Antibody substitutions at the surface of a viral glutaredoxin

The starting design is an antibody Fv whose loops sit against a viral glutaredoxin.

Target: MKIEIYGIPEELFKCPGCIAAVDFCKSYSFDYEFIPVLIKDESPIGFRYDIERIDECKTRANKDTRPRQYPQIFVDDKWIGGYQTFKEKYEAGEL

Starting design: VH: QVQLVQSGAEVKKPGSSVKVSCKASGGSNAIIGISWVRQAPGQGLEYLGYIIPRYDKTRYNQKFKGRVTITADKSTSTAYMELSSLRSEDTAVYYCARSEYTEDDDSPFGYWGQGTMVTVSS VL: DVVMTQSPLSLPVTLGQPASISCRSSQSLLYFDGNYMLYWFQQRPGQSPRRLIYKASNRSSGVPDRFSGSGSGTDFTLKISRVEAEDVGVYYCMQYLRFPLTFGQGTKLEIK

Predicted structure:
């Protein structure tokens, strides 16, 4: 099972769903990749958008607009949605 | 439409503190920054710092040596700037300004409050 | 801190004539994405500042096309092609590359 999590890195901002998704993967020893959509930098606000990763996420999810919420989770290259949906589908055996 | 409404003018004595409010209306899914900028009478603009209320992230201009504190109340959509140990040179109009940071537009200070005059005199 | 230097500080202009305001930064304002993080604000008498130009050359919404920005590196210019009575006020450049944000001293535009 290949899990990819587009999200906000914890060192920039707390993203409860992102943290929960990573913790869920760790608790089950899942192989996962965390793909940050914000990058820490020296700008006045301390971050910038990774537009390339955000547009990649949009295209992979087959959406017309950029994601407004994070995390965005993919399992075996299929778009699942946020953490709650990922957890529910795994527990129901639908992944 | 975005509107920023600030609290009214204040007259303060040296050594005291002032807390100015800035209530924002108008929603956005963007990351919002609220900055504070002041202008002494007849002088230019001086940057104090910002807050990103969603994440409770603040950053302060060190020129103020820890005298400035910026907070927000998300339930009332209101940001606050508190300046302590007031001196006569802190007499200024204090502005809040809102920045909306999106993937397409990350430019600051698109919206400004009306300003709050703070007068420090004995 | 990045020092922003404007010239002139006082700019009397005949109504209908062009105006030009210079802004120089103590270091390049080039961001990694190729944009220059230089902004222009107008403050009319008794009013709050209003953003005119973002990222050196882009007009903010509702700003008349007689206003234009240009420049690169450390040298930037705000131009008004034909000054109108409503353009009276103080103009500020600001850098948004390094914290803390810093403004130029302001240029007071007046009608002769």
């Amino acid at each position: 099972m290949k899990i990819e999590i587009y999200g906000i890195p914890e060192e920039l901002f707390k993203c409860p769903g992102c943290i929960a998704a990573v913790d869920f993967c760790k608790s089950y020893s899942f192989d996962y990749e965390f793909i940050p959509v914000l990058i820490k930098d020296e700008s006045p606000i301390g971050f910038r958008y990774d537009i390339e990763r955000i547009d990649e996420c949009k295209t992979r999810a087959n959406k017309d607009t950029r994601p407004r919420q994070y995390p965005q989770i993919f399992v075996d290259d299929k778009w699942i949605g946020g953490y709650q949906t990922f957890k529910e589908k795994y527990e129901a055996g639908e992944l | 439409q975005v509107q920023l409404v600030q609290s009214g003018a204040e007259v303060k004595k040296p050594g005291s503190s002032v807390k100015v409010s800035c209530k924002a209306s108008g929603g956005s899914n963007a990351i919002i920054g609220i900055s504070w900028v002041r202008q002494a009478p007849g002088q230019g603009l001086e940057y104090l710092g910002y807050i990103i209320p969603r994440y409770d992230k603040t950053r302060y201009n060190q020129k103020f040596k820890g005298r400035v504190t910026i907070t927000a109340d998300k339930s009332t959509s209101t940001a606050y700037m508190e300046l302590s140990s007031l001196r006569s040179e802190d007499t200024a109009v204090y502005y809040c300004a809102r920045s909306e940071y999106t993937e397409d537009d990350d430019s600051p200070f698109g919206y400004w409050g009306q300003g709050t005059m703070v007068t420090v005199s004995s | 801190d990045v020092v922003m230097t404007q010239s002139p500080l006082s700019l009397p202009v005949t109504l209908g004539q062009p105006a030009s305001i210079s802004c120089r930064s103590s270091q390049s304002l080039l961001y990694f994405d190729g944009n220059y993080m230089l902004y222009w604000f107008q403050q009319r008498p008794g009013q709050s500042p209003r953003r005119l130009i973002y990222k050196a050359s882009n007009r903010s919404s509702g700003v008349p096309d007689r206003f234009s920005g240009s420049g690169s590196g450390t040298d930037f210019t705000l131009k008004i092609s034909r000054v109108e009575a409503e353009d009276v006020g103080v103009y500020y450049c600001m850098q948004y590359l390094r914290f803390p944000l810093t403004f130029g001293q302001g240029t007071k535009l007046e009608i002769k």

Every structure and outcome here is a computed prediction, untested by experiment. Antibody residues carry H: or L: for heavy or light chain, target residues have no prefix, and numbering is sequential along each chain.

The antibody surrounds a target loop containing P44 and I45. From CDR-L3, L:Y96, L:F99 and L:L101 rest against P44, while H:Y50 and H:R59 of CDR-H2 hydrogen-bond to its backbone. Nearby, H:Y55 meets F13 and H:I31 meets F47. CDR-H3 runs from I45 past Y49 to R66, and CDR-H1 reaches R68. Each step modifies the best design so far, called the parent.

Is the interaction with the target likely to be reinforced by H:Y50F + L:L97M?

Prediction: No, it is likely left as is, and the parent stays. Without its hydroxyl, H:F50 loses the hydrogen bond and packing at P44, but its ring still lies against I45, which may suffice here. In CDR-L3, L:M97 only grazes E42, S43 and P44, as leucine does.

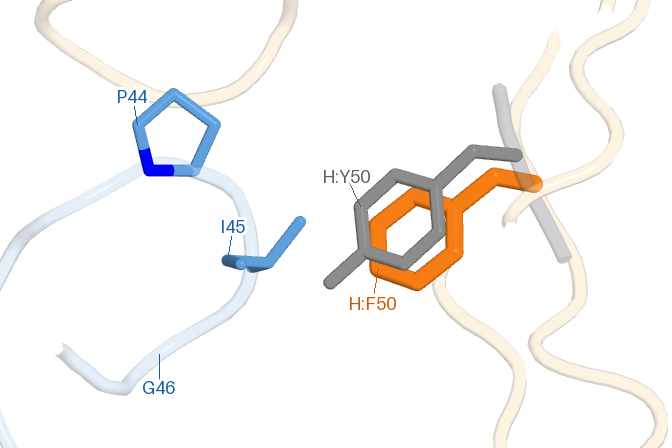
H:Y50F beside P44, I45 and G46, with the old side chain gray, the new one orange and target residues blue. Each close-up shows one of several predicted models, with close polar atoms joined by dashes; the description keeps to bonds found in a majority of the models.

Is there any binding benefit from H:N29E + H:R59W?

Prediction: None, the pair is a large predicted liability and is dropped. In the parent, H:N29 touches R68 and H:R59 bonds to the P44 backbone. The variant cannot be placed reliably, so its contacts are unknown. Bulky tryptophan may fit poorly beside the target loop, but neither substitution is tested alone.

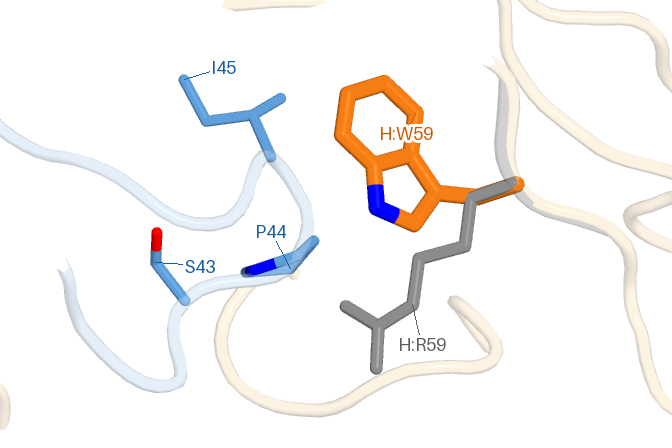
H:R59W, overlaid on the parent's pose, near S43, P44 and I45.

Does H:Y101W + H:E103V undermine what the parent already does well?

Prediction: No, it is expected to keep pace, and the parent stays. In CDR-H3, H:W101 still covers I45, although the backbone hydrogen bond to Y49 goes. H:V103 keeps Y49 and R66 and trades I51 for I54, while H:D104 gains a salt bridge to R68. This partly hydrophobic patch seems to accept a compact nonpolar residue in place of glutamate.

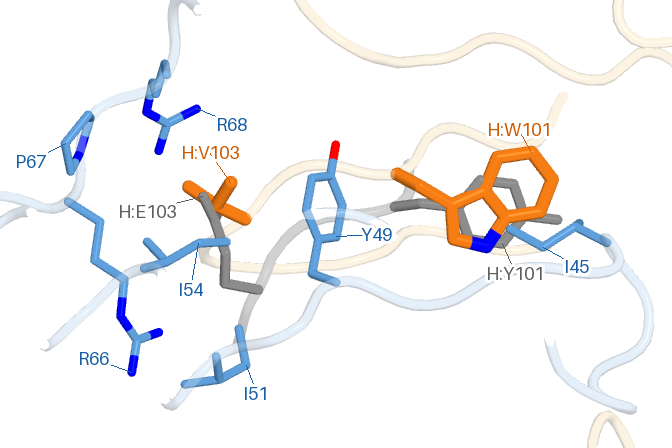
H:Y101W + H:E103V with I45, Y49, I51, I54 and R66.

Would one anticipate the H:Y55N + H:R59T variant to bind less well than the parent?

Prediction: Yes, weaker binding is anticipated, and the variant is set aside. No dependable pose emerges. Both CDR-H2 side chains shrink, so asparagine plausibly forfeits the aromatic packing on F13, and threonine may not reach the P44 backbone.

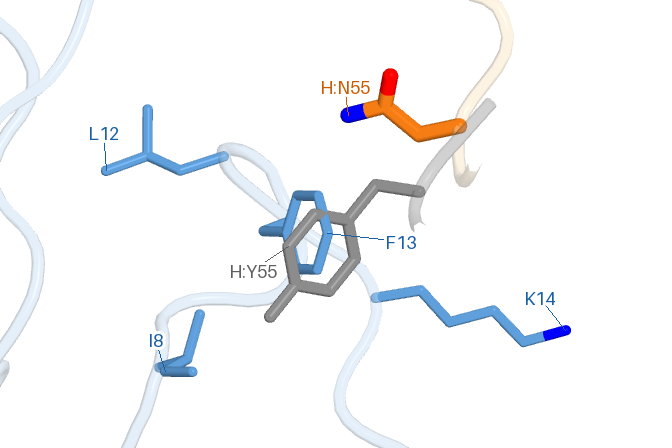
H:Y55N with I8, L12, F13 and K14.

Does H:T102F + L:F99M favour or disfavour binding?

Prediction: It is computed to do neither, so the parent stays. In CDR-H3, H:F102 merely brushes Y49, like threonine, so the added ring finds little to do. L:M99 takes over the packing on P44, suggesting that a flexible hydrophobic chain can serve there. H:R59 also gains a hydrogen bond to the S43 backbone.

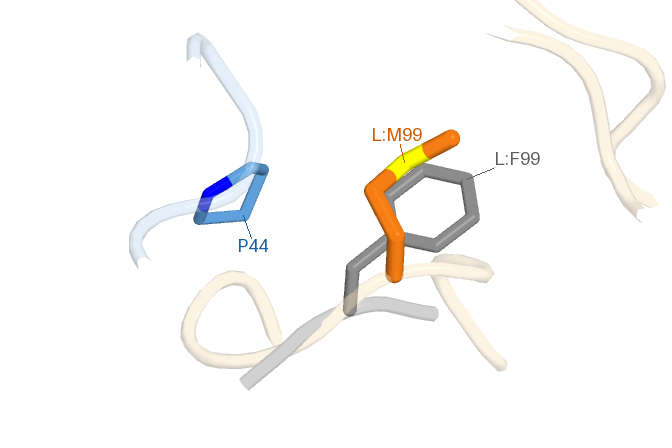
L:F99M next to P44.

Does the H:I52E + L:L97F variant represent an improvement in binding?

Prediction: No, a large regression is expected, and it is discarded. In the parent, H:I52 of CDR-H2 lies at the fringe of F13 and F47, and L:L97 at the fringe of E42 to P44. The variant has no trustworthy placement. A charge beside aromatic rings could be costly, as could extra bulk beside the loop.

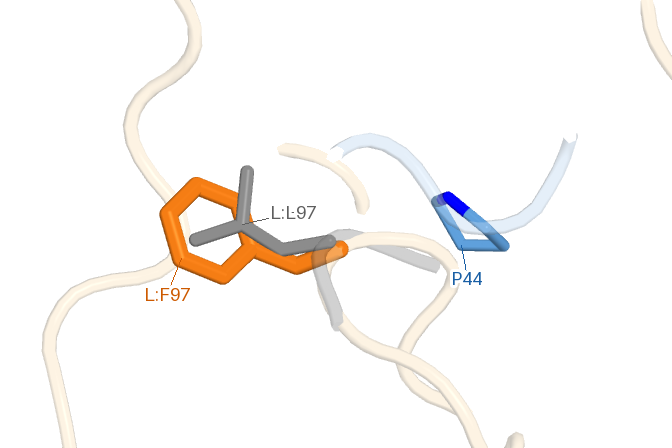
L:L97F, overlaid on the parent's pose, near P44.

Is the interaction likely to be reinforced by H:Y101G + L:L101P?

Prediction: No, it is likely undermined, and the parent stays. The original residues pack against I45 and P44 respectively, but the variant's pose is too uncertain to read. Glycine removes the ring covering I45 and may loosen CDR-H3, though this step cannot separate that from the proline's effect.

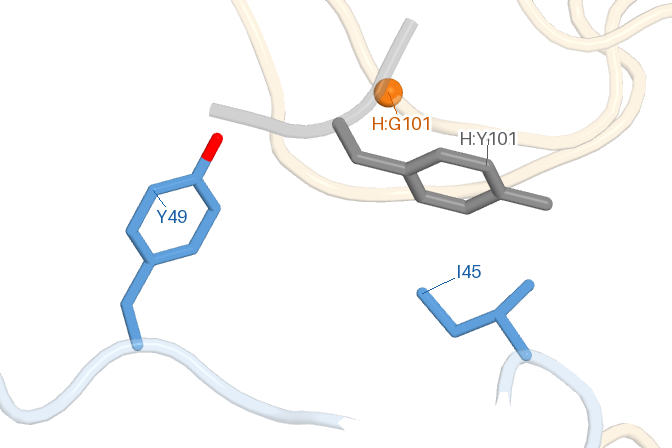
H:Y101G with I45 and Y49.

Does any binding benefit come from H:Y101M + H:E103D?

Prediction: None, it is a predicted liability and is not kept. H:M101 loses I45 and the backbone bond to Y49. The shorter H:D103 gives up I51, keeps Y49 and R66, and adds a backbone bond to R66. Elsewhere H:I31 leaves F47. New contacts from H:R54 to the R68 backbone and from H:Y55 to I8 apparently cannot repay the lost hydrophobic packing.

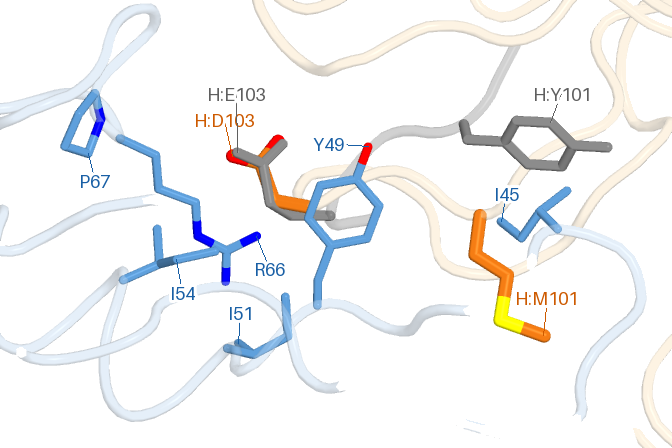
H:Y101M + H:E103D with I45, Y49, I51 and R66.

Does H:N29D + H:T102V undermine what the parent already does well?

Prediction: No, it is expected to build on it, and this variant becomes the parent. In CDR-H1, H:D29 lies against R68 as asparagine does, now setting a negative charge beside a positive one. H:V102 only skims Y49 and R68. Charge complementarity is a reasonable explanation, although the two substitutions are not tested separately.

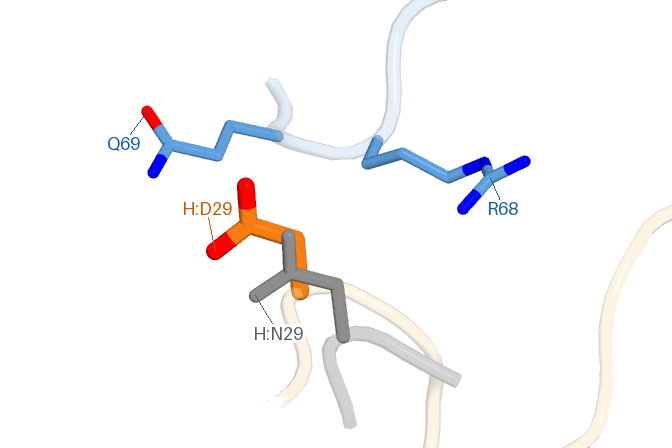
H:N29D with R68 and Q69.

Would one anticipate H:E103P + L:F32Y to bind less well than this parent?

Prediction: No, comparable binding is anticipated, and the parent stays. H:P103 keeps Y49 and R66 and exchanges I51 for I54, but gives up the salt bridge that glutamate makes to R68 in this parent. In CDR-L1, L:Y32 rests on R48 just as phenylalanine does. Contacts appear at Q69, C15 and S43 while H:Y50 stops packing on P44, so gains and losses may cancel.

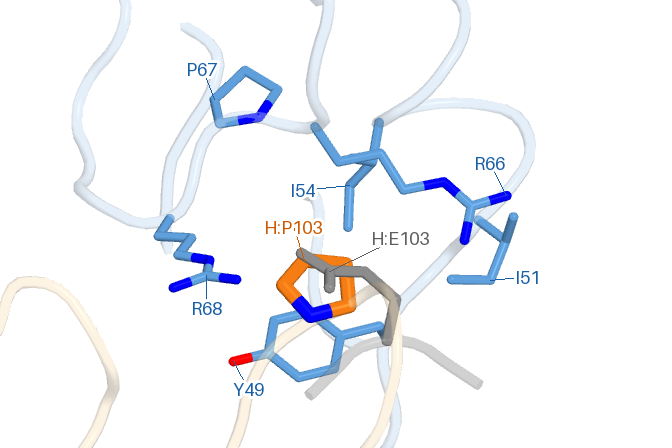
H:E103P with Y49, I51, I54, R66 and R68.

Does H:Y55M + L:Y96I favour or disfavour binding?

Prediction: It strongly disfavours modelled binding and is dropped. The parent's H:Y55 lies against I8 and F13, and its L:Y96 against P44. The variant settles into no convincing pose. Flat aromatic faces pack well on phenylalanine and proline, so losing either ring, or both, could explain the result.

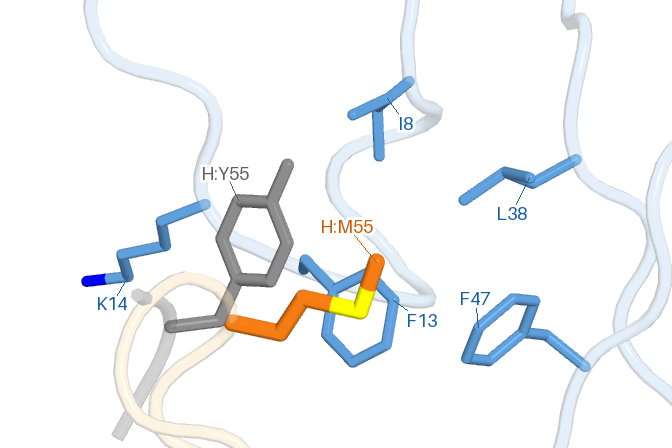
H:Y55M, overlaid on the parent's pose, near I8, F13, K14, L38 and F47.

Does H:Y50F + H:Y101N represent an improvement in binding?

Prediction: No, a regression is expected, and the parent stays. H:F50 again keeps only I45, while H:N101 makes no lasting contact. Despite new packing elsewhere on I45, F47 and Y49, H:D29 leaves R68, H:E103 leaves Y49, and H:D104 loses its salt bridge to R66. Since H:Y50F is tolerated in the first step, suspicion falls mainly on the loss of the H:Y101 ring.

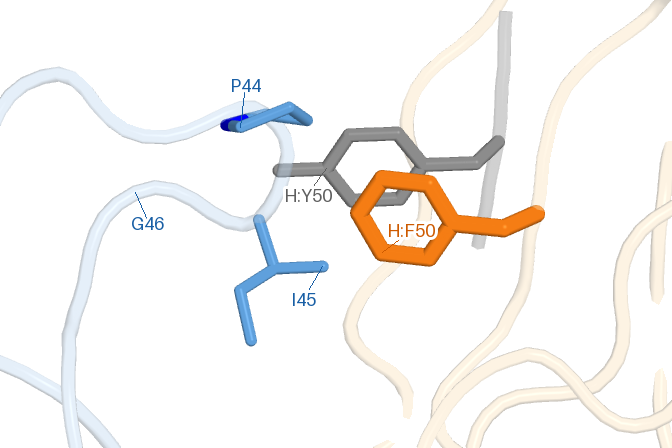
H:Y50F with P44, I45 and G46.

Is the interaction likely to be reinforced by H:Y50F + H:D104R?

Prediction: No, it is likely undermined, and the pair is set aside. H:F50 touches P44 and I45 without the hydrogen bond. In CDR-H3, H:R104 replaces the salt bridge to R66 with a glancing contact between like charges. H:Y101 loses I45 and Y49, and H:I31 loses F47, although CDR-H2 gains packing on I45 and F47. Repulsion from R66 may be displacing CDR-H3.

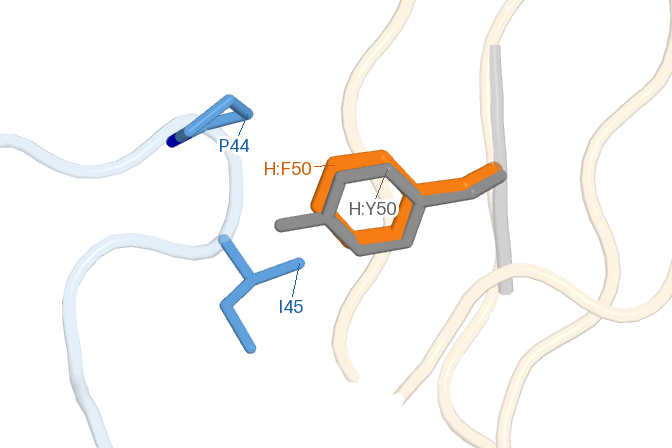
H:Y50F near P44 and I45, with the parent overlaid on the variant's pose.

Is there any binding benefit from H:V102T + H:E103P?

Prediction: Yes, a predicted benefit, and this variant becomes the parent. The restored H:T102 packs against R68, which valine only skims. H:P103 sits against Y49, I54 and R66 and makes a backbone hydrogen bond to R66. Glutamate's contacts with I51 and R68 go, as does the packing of H:Y50 on P44. Proline may hold the loop in a suitable shape, but its earlier tie alongside H:V102 and L:Y32 suggests that the accompanying residues matter.

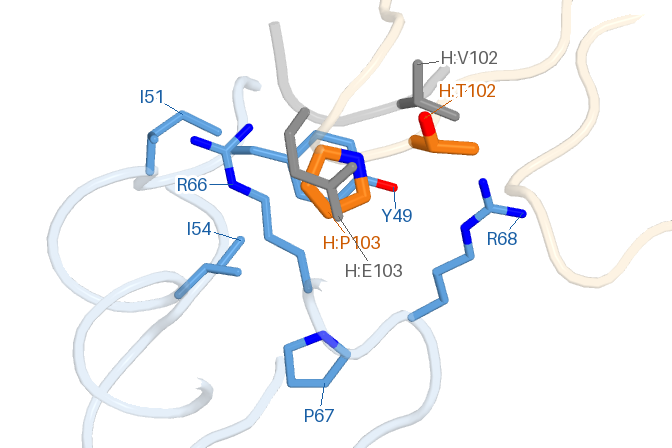
H:V102T + H:E103P with Y49, I54, R66 and R68.

Does H:G33A + L:L101P undermine what this parent already does well?

Prediction: No, it is expected to build on it, and both substitutions are carried forward. In CDR-H1, H:A33 just reaches I45, where glycine makes no stable contact, while L:P101 withdraws from P44. H:I52 gains packing on I45 and H:Y101 on F47, so the benefit may come indirectly from a closer hydrophobic fit. That L:L101P is acceptable here also points to H:Y101G as the likelier problem in their earlier pairing.

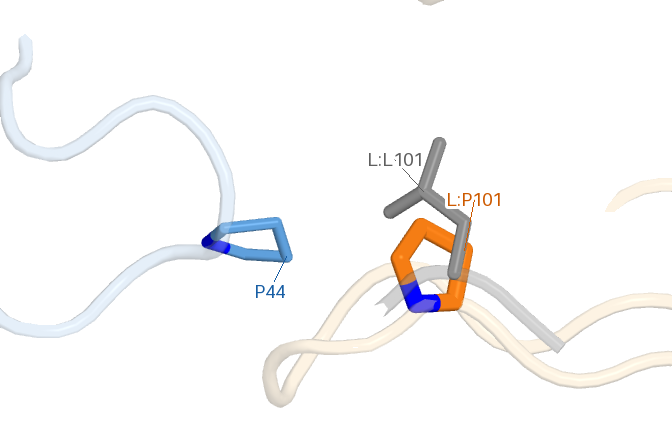
L:L101P next to P44.

Would one anticipate H:Y55F + L:N35D to bind less well than the new parent?

Prediction: No, comparable binding is anticipated, and the parent stays. H:F55 keeps F13 and adds K14, suggesting that the ring matters more than the hydroxyl. In CDR-L1, neither L:N35 nor L:D35 holds a contact with the target.

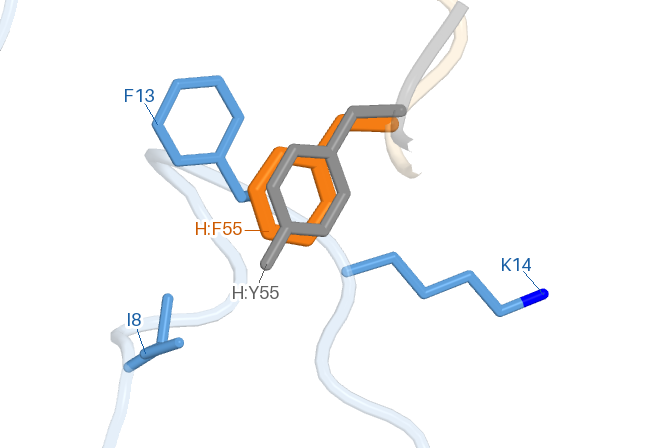
H:Y55F with I8, F13 and K14.

Does H:Y55F + H:G110A favour or disfavour binding?

Prediction: It is computed to do neither, and the parent stays. H:F55 again lies against F13 and K14. Position H:110 in CDR-H3 makes no sustained contact as either glycine or alanine, so the extra methyl appears to be tolerated.

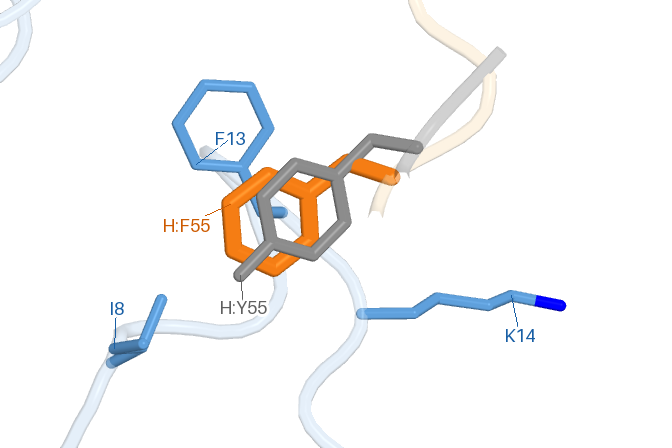
H:Y55F beside I8, F13 and K14.

Does the H:P103L + L:F32Y variant represent an improvement in binding?

Prediction: No, a large regression is expected, and it is discarded. H:L103 keeps proline's contacts and adds R68, which H:T102 loses. L:Y32 stays on R48, and L:Y31 gains S43. These contacts do not explain so large a fall. Losing proline's backbone restraint may matter, and a cost from L:F32Y cannot be excluded.

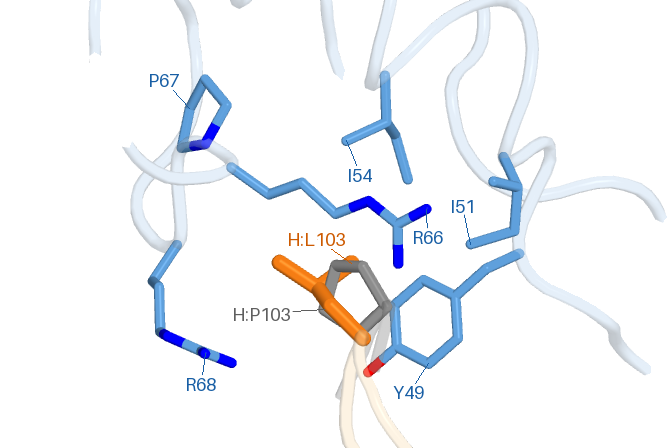
H:P103L with Y49, I54, R66 and R68.

The best design overall is the start with H:N29D + H:G33A + H:E103P + L:L101P. It is predicted to bind far better than the start, and its interface is modelled with confidence.

Final design: VH: QVQLVQSGAEVKKPGSSVKVSCKASGGSDAIIAISWVRQAPGQGLEYLGYIIPRYDKTRYNQKFKGRVTITADKSTSTAYMELSSLRSEDTAVYYCARSEYTPDDDSPFGYWGQGTMVTVSS VL: DVVMTQSPLSLPVTLGQPASISCRSSQSLLYFDGNYMLYWFQQRPGQSPRRLIYKASNRSSGVPDRFSGSGSGTDFTLKISRVEAEDVGVYYCMQYLRFPPTFGQGTKLEIK

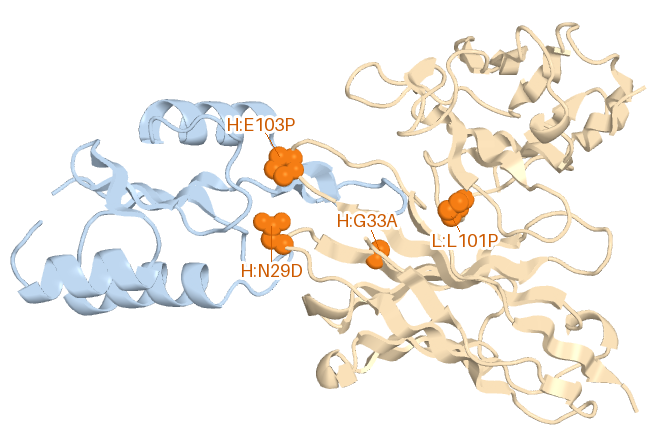
The final complex, with the target pale blue, the antibody pale orange and side chains that differ from the start as orange spheres.

What, then, does this target want from a binder? The predictions favour enclosing P44 and I45 with rings and hydrophobic side chains at H:50, H:52, L:96 and L:99, while H:Y50 and H:R59 hydrogen-bond to the loop's backbone. They favour an aromatic residue at H:55 for F13 and another at H:101 for I45 and F47, with H:I31 also covering F47. At the basic patch they favour acids, with H:D29 forming a salt bridge to R68 and H:D104 to R66. Alongside these, H:T102 with H:P103 suits the surface made by Y49, I54 and those arginines.

Because the substitutions come in pairs, individual costs remain inferences. The predictions nevertheless argue against nonaromatic residues at H:55, H:101 or L:96, replacing H:R59, an acid at H:52, a positive charge facing R66, and leucine in place of H:P103.